Swaps in a nanobody against NrdH-redoxin

The target, NrdH-redoxin: MQERQTAAIVMYTTDWCPDCWRAKEIMKAMQVPYTEVNIIHDEEAAEEVIRLNNGYRSVPTIVFPDGTVLTEPNTTTLVHKLQSLQ

The starting nanobody, numbered sequentially along its chain: QVQLVETGGGLVQPGGSLRLSCTASGFTDGFSIDYWVRQAPGKGLEWLSGIKGDNGETSYARSVKGRFTISRDNAKNTLYLQMNSLQPDDTAVYFCVKDVFDLETLELEMYWGQGTQVTVSS

Predicted complex (target, then binder):
Amino acid sequence: MQERQTAAIVMYTTDWCPDCWRAKEIMKAMQVPYTEVNIIHDEEAAEEVIRLNNGYRSVPTIVFPDGTVLTEPNTTTLVHKLQSLQ
Amino acid sequence: QVQLVETGGGLVQPGGSLRLSCTASGFTDGFSIDYWVRQAPGKGLEWLSGIKGDNGETSYARSVKGRFTISRDNAKNTLYLQMNSLQPDDTAVYFCVKDVFDLETLELEMYWGQGTQVTVSS
């Protein structure tokens, strides 16, 4: 299932999500691999997002191998976290 | 400095069509995503559609999917929104927005146009 080189980073998204597009482009620009999970018609993924976010369907929600979860991070927060993995 | 200018707004009857244009000047190096956003009277911002600058991938809010089409002419540095089947609740000021991610600083800059009024009324 996982084909990435490192322990998977998972990004939960929806079909229409400008913040998700922004996060994906940042990850791409920094060459950080991740698995995208679109929750719009995936009830199990949507329930996981709800669990991670205290009842809210907040996207993007990014789960890191070290257990850290970033929910709707601003650019500075996301970049700093990604830099810490290198 | 990036400047965005919207044109093409106006008065149209229900069921009608309009095409909005947004011309960008003062380019910056970087990766970009372009959007259309509207604000109806007394309401907040509604993000309608986006198009990625690198591969042309598009996406739409459910409220406009099937009726609106975003496109971009890179040679003219111009973003378009074709709006069909317009209804009175599409009445709003329409803005173009450009996100630019700077690969050297790893910072995002967001640029907004001045807006163009679209009024749908019989």
């Amino acid at each position: 299932m996982q084909e990435r080189q490192t322990a998977a980073i998972v990004m939960y998204t929806t079909d229409w999500c400008p913040d998700c597009w922004r996060a994906k482009e940042i990850m791409k620009a920094m060459q950080v691999p991740y698995t995208e999970v679109n929750i719009i018609h995936d009830e199990e993924a949507a329930e996981e997002v709800i669990r991670l976010n205290n009842g809210y369907r907040s996207v993007p929600t990014i789960v890191f191998p070290d257990g850290t979860v970033l929910t709707e991070p601003n650019t500075t927060t996301l970049v700093h976290k990604l830099q810490s993995l290198q | 400095q990036v400047q965005l200018v919207e044109t093409g707004g106006g008065l149209v009857q229900p069921g009608g069509s309009l095409r909005l244009s947004c011309t960008a000047s003062g380019f910056t190096d970087g990766f970009s995503i372009d959007y259309w956003v509207r604000q109806a009277p007394g309401k907040g911002l509604e993000w309608l559609s986006g198009i990625k600058g690198d591969n042309g991938e598009t996406s739409y809010a459910r409220s406009v999917k099937g009726r609106f089409t975003i496109s971009r002419d890179n040679a003219k540095n111009t973003l378009y929104l074709q709006m069909n089947s317009l209804q009175p609740d599409d009445t709003a000021v329409y803005f173009c927005v450009k996100d630019v991610f700077d690969l050297e600083t790893l910072e995002l800059e967001m640029y907004w146009g001045q807006g163009t009024q679209v009024t749908v009324s019989s």

Nothing here is measured in a lab: every structure and outcome is a computed prediction.

Round 1. Q: The binder's D54, in CDR2, forms a salt bridge with target K28 and sits near the like-charged E25. What does D to Y at position 54 do? A: The design ranks far worse, and the starting nanobody remains the incumbent. No reliable binding mode emerges; the ring may be too bulky here.

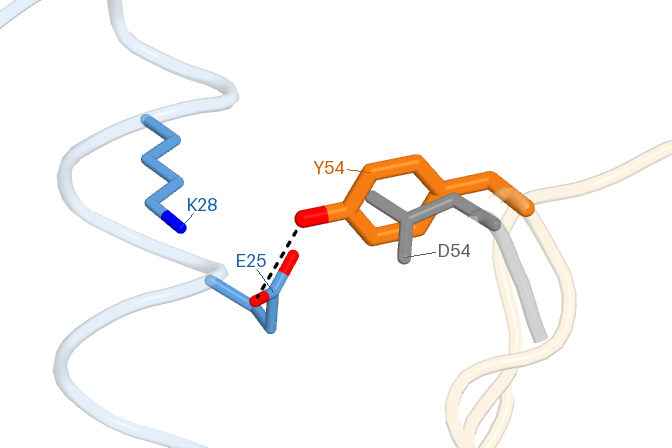
D to Y at position 54 beside target E25 and K28, with the old side chain gray, the new one orange and target residues blue. In every panel, a dashed line is a polar contact in that particular model; the description keeps to bonds found in a majority of the models.

Round 2. Q: CDR2's T58 only grazes target W21. How does T to I at position 58 fare? A: It is predicted to weaken binding and is dropped. The variant's placement is uncertain, and so faint a contact does not explain the loss.

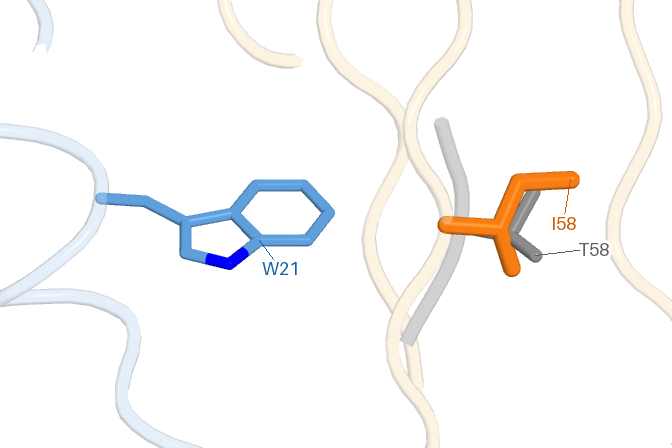
T to I at position 58, overlaid on the earlier design's pose, near target W21.

Round 3. Q: In CDR3, L108 rests against target R22 and T75. What follows from L to W at position 108? A: The design ranks better and becomes the incumbent. W108 keeps both contacts, reaches target E25 and I26, and hydrogen-bonds to T75. The broad indole probably covers this helical surface more fully, while offering a donor that leucine lacks.

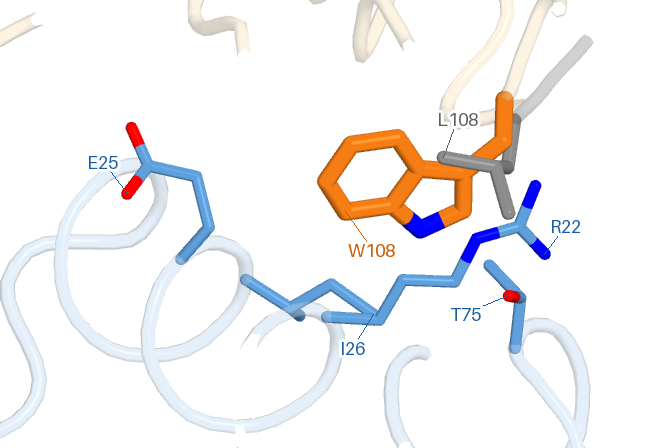
L to W at position 108 among target R22, E25, I26 and T75.

Round 4. Q: What about F to L at position 31 (CDR1), S to N at position 59 (CDR2) and E to R at position 107 (CDR3)? F31 touches target K28 and A29; S59 hydrogen-bonds to target D15's backbone and meets W16 and W21; E107 has no steady partner. A: The trio is expected to reduce affinity sharply and is discarded. With no dependable structure, blame cannot be assigned.

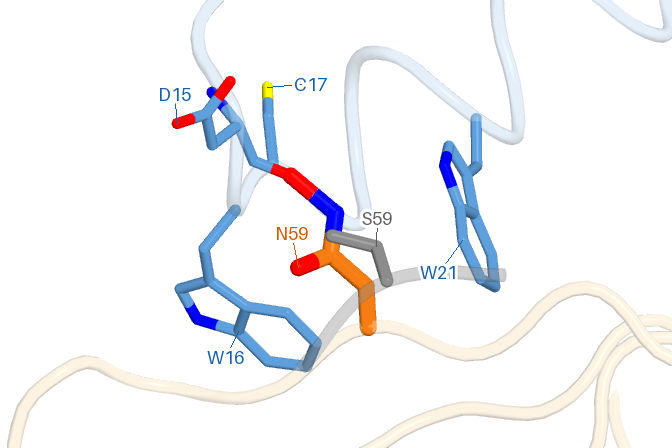
S to N at position 59 near target D15, W16 and W21.

Round 5. Q: Binder F31 contacts target K28 and A29, D54 pairs with target K28, and CDR3's L103 brushes target A29. What comes of F to I at position 31, D to S at position 54 and L to V at position 103? A: The ranking is about the same, so the incumbent stays. I31 meets target E25 and A29, S54 hydrogen-bonds to E25, and V103 makes no lasting contact. Gains and losses may cancel.

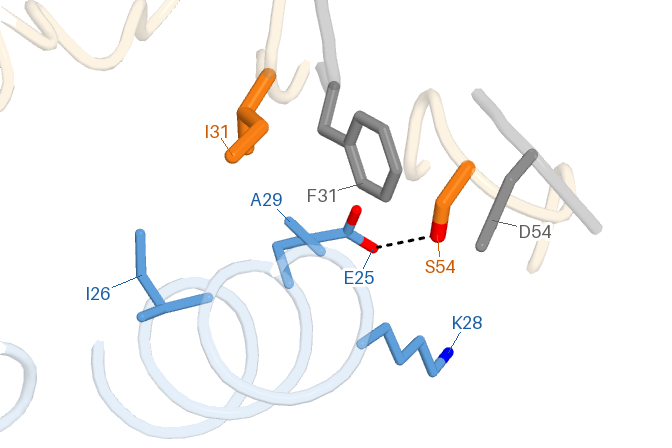
F to I at position 31 and D to S at position 54, with target E25, K28 and A29.

Round 6. Q: In CDR1, I33 touches target W21 and E25, and Y35 touches target W16 and P18; CDR2's E57 meets W21 and pairs with target K24. How do I to W at position 33, Y to V at position 35 and E to K at position 57 fare? A: They rank far worse and are dropped. No trustworthy complex results; crowding, lost aromatic packing or repulsion from K24 could each contribute.

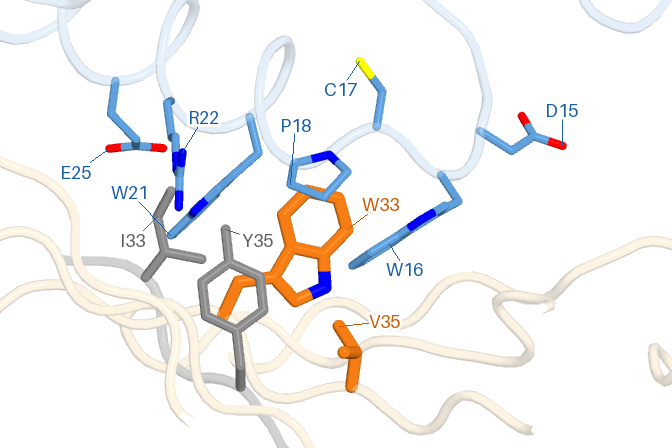
I to W at position 33 and Y to V at position 35, with target W16, P18, W21 and E25.

Round 7. Q: With binder D54 still paired to target K28, what does D to N at position 54 do? A: Binding is predicted to weaken, so D54 stays. N54 only skims target E25, apparently giving up the salt bridge without a replacement bond.

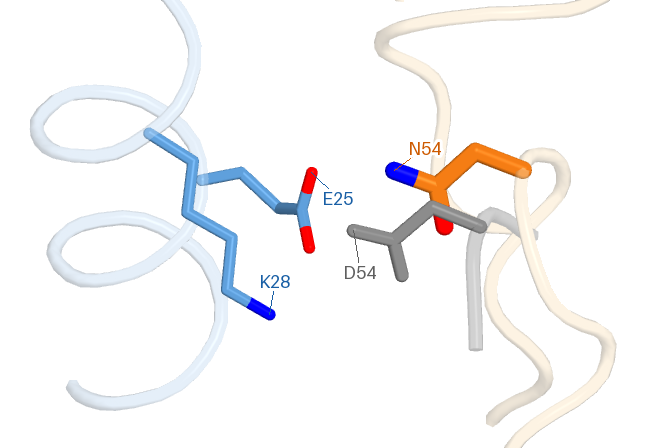
D to N at position 54 near target E25 and K28.

Round 8. Q: Binder I33 lies against target W21 and E25. What about I to Y at position 33? A: The swap ranks far below the incumbent and is discarded. The binder cannot be placed reliably. Together with round 6, this suggests too little room for an aromatic ring.

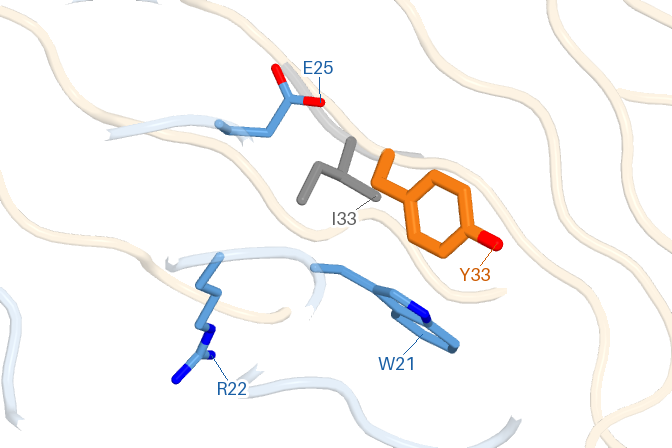
I to Y at position 33 beside target W21, R22 and E25.

Round 9. Q: CDR2's K52 touches target W21, forms a salt bridge with E25 and sits near the positive K28. What does K to L at position 52 bring? A: It is expected to enhance affinity and is kept. L52 still contacts W21 and E25, and binder I33 gains target R22. Nonpolar packing without charge repulsion seems to outweigh the lost salt bridge.

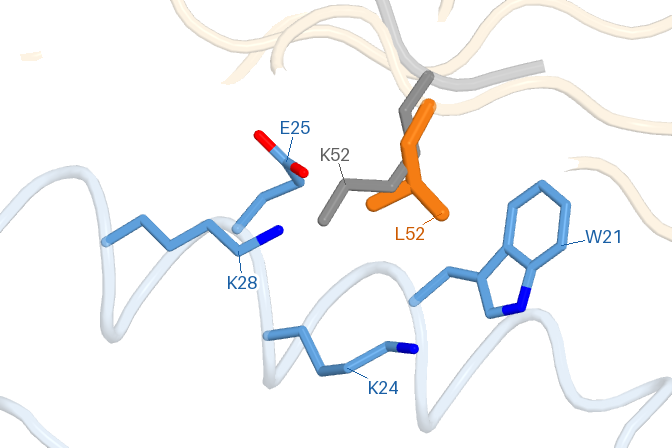
K to L at position 52 among target W21, K24, E25 and K28.

Round 10. Q: Binder F31 touches target E25, K28 and A29, CDR2's N55 grazes K28, and CDR3's D99 forms a salt bridge with target R22. What about F to I at position 31, N to S at position 55 and D to E at position 99? A: The design ranks far worse, and the incumbent holds. The variant's pose is too uncertain to reveal a cause.

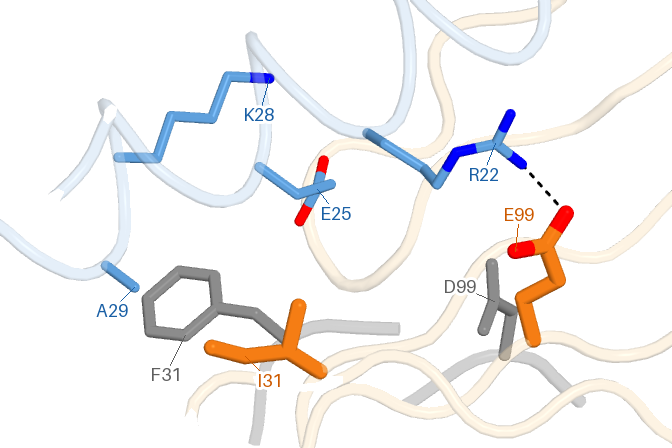
F to I at position 31 and D to E at position 99, with target R22, E25, K28 and A29.

Round 11. Q: Binder D54 and D99 pair with target K28 and R22 respectively, while CDR3's F101 covers target I26 and A29. What follows from D to S at position 54, D to E at position 99 and F to L at position 101? A: The set is predicted to weaken binding greatly and is dropped. S54 hydrogen-bonds to target E25 and E99 still pairs with R22, but L101 only brushes target I26 and T75. The longer acid or the lost ring may be responsible.

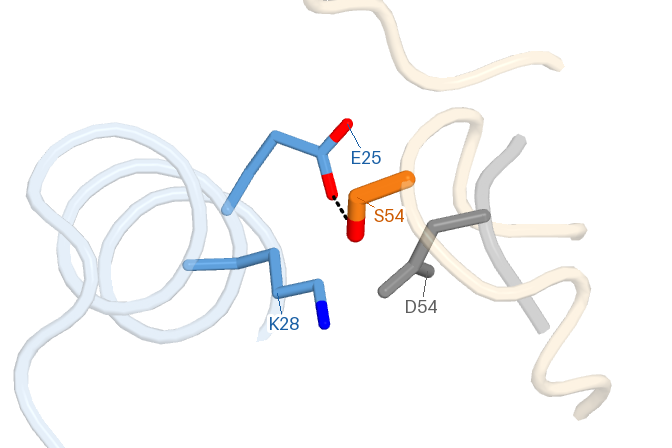
D to S at position 54 beside target E25 and K28.

Round 12. Q: CDR1's G30 has no steady target contact, while binder D54 pairs with target K28 and N55 grazes it. How do G to D at position 30, D to S at position 54 and N to S at position 55 fare? A: They rank better, and all three enter the incumbent. S54 hydrogen-bonds to target E25, including through backbone, and rests on K28; S55 skims both, and D30 finds no partner. Replacing an acid beside E25 with a hydroxyl plausibly helps, though no swap is isolated.

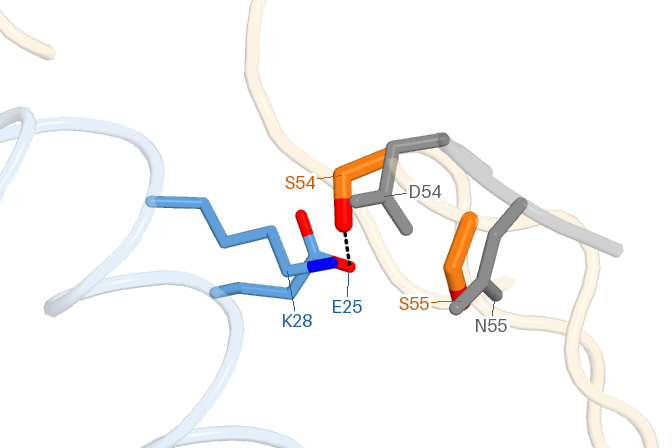
D to S at position 54 and N to S at position 55, with target E25 and K28.

Round 13. Q: Binder S59 engages target D15, W16 and W21, F101 covers target I26 and A29, and binder L103 touches A29. What comes of S to V at position 59, F to S at position 101 and L to V at position 103? A: Predicted binding is essentially unchanged, and the incumbent stays. V59 keeps only W21, while S101 and V103 disengage. Binder F31 picks up target I26, M30 and V79, perhaps compensating.

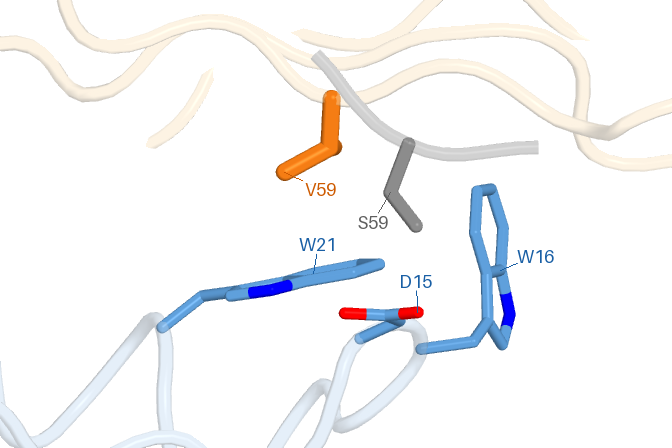
S to V at position 59 near target D15, W16 and W21.

Round 14. Q: Binder F31 rests on target K28 and A29. What does F to I at position 31 do alone? A: It ranks far worse and is discarded. I31 touches only target E25, and despite some new contacts elsewhere, binder S59 loses target D15 and W16, and F101 loses target A29. The ring may help seat this incumbent, although round 5 tolerates isoleucine among different neighbours.

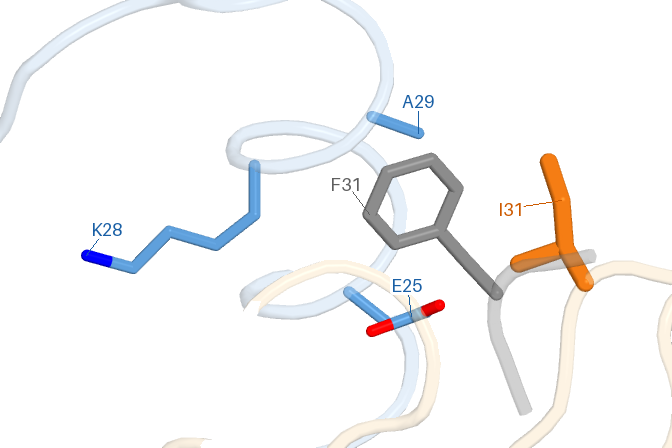
F to I at position 31 beside target E25, K28 and A29.

Round 15. Q: Binder D99 pairs with target R22. What about D to E at position 99 by itself? A: It is expected to reduce affinity substantially, so D99 stays. The salt bridge survives, so contacts do not readily explain the loss. The extra length may strain the fit, possibly in rounds 10 and 11 too.

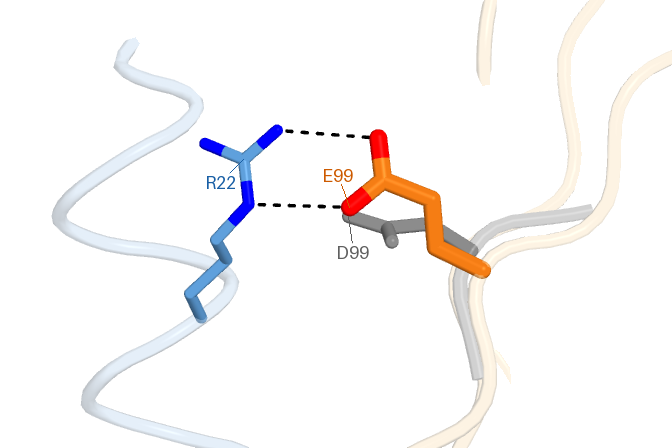
D to E at position 99 with target R22.

Round 16. Q: CDR2's G53 lightly touches target E25. What does G to R at position 53 do? A: It ranks about level and is not adopted. R53 also merely grazes E25, forming no salt bridge, so its charge probably adds little.

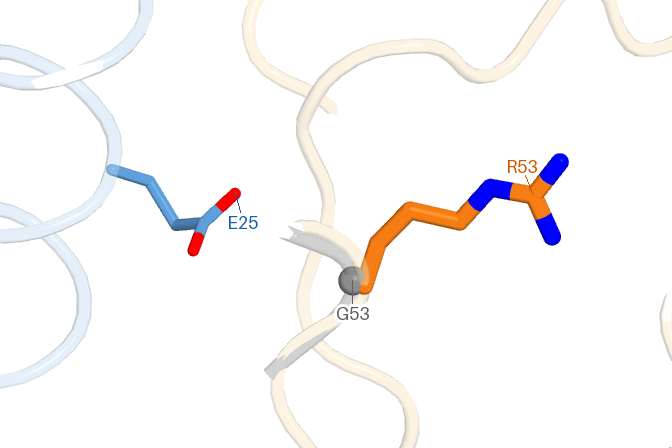
G to R at position 53 near target E25.

Round 17. Q: Binder L52 lies against target W21, K24 and E25. What follows from L to K at position 52? A: Binding is predicted to weaken greatly, and L52 stays. K52 touches W21 but sits near the target's positive K24 and K28 without regaining the E25 salt bridge, making repulsion a likely cause.

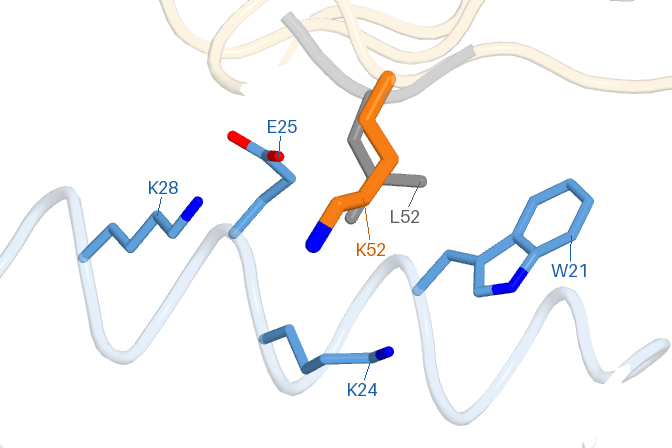
L to K at position 52 among target W21, K24, E25 and K28.

The best design, from round 12, carries the swaps of rounds 3, 9 and 12 and ranks far better than the start: QVQLVETGGGLVQPGGSLRLSCTASGFTDDFSIDYWVRQAPGKGLEWLSGILGSSGETSYARSVKGRFTISRDNAKNTLYLQMNSLQPDDTAVYFCVKDVFDLETLEWEMYWGQGTQVTVSS

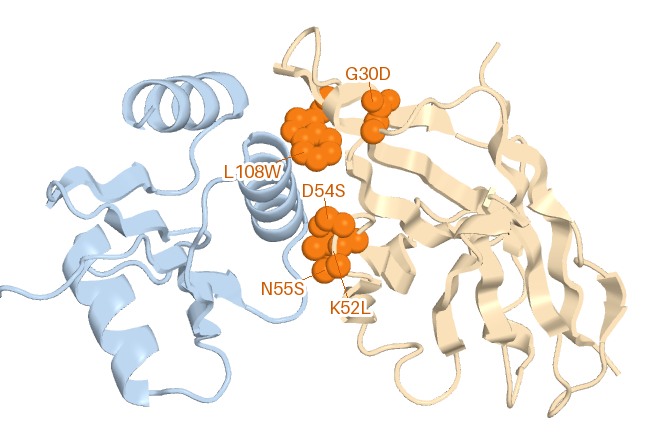
The final complex, with the target pale blue, the binder pale orange and changed side chains as orange spheres.

The predictions favor a binder that covers the target helix from W21 to A29 with nonpolar side chains: phenylalanine at 31, isoleucine at 33, leucine at 52 and tryptophan at 108, which also reaches target T75. They favor short polar partners alongside: aspartate at 99 for target R22 and, probably, serine at 54 for target E25. Binder S59, F101 and L103 add contacts but can be replaced together. The swaps to avoid are aromatics at 33, lysine at 52, tyrosine or asparagine at 54, isoleucine at 58, glutamate at 99 and, in the final setting, isoleucine at 31.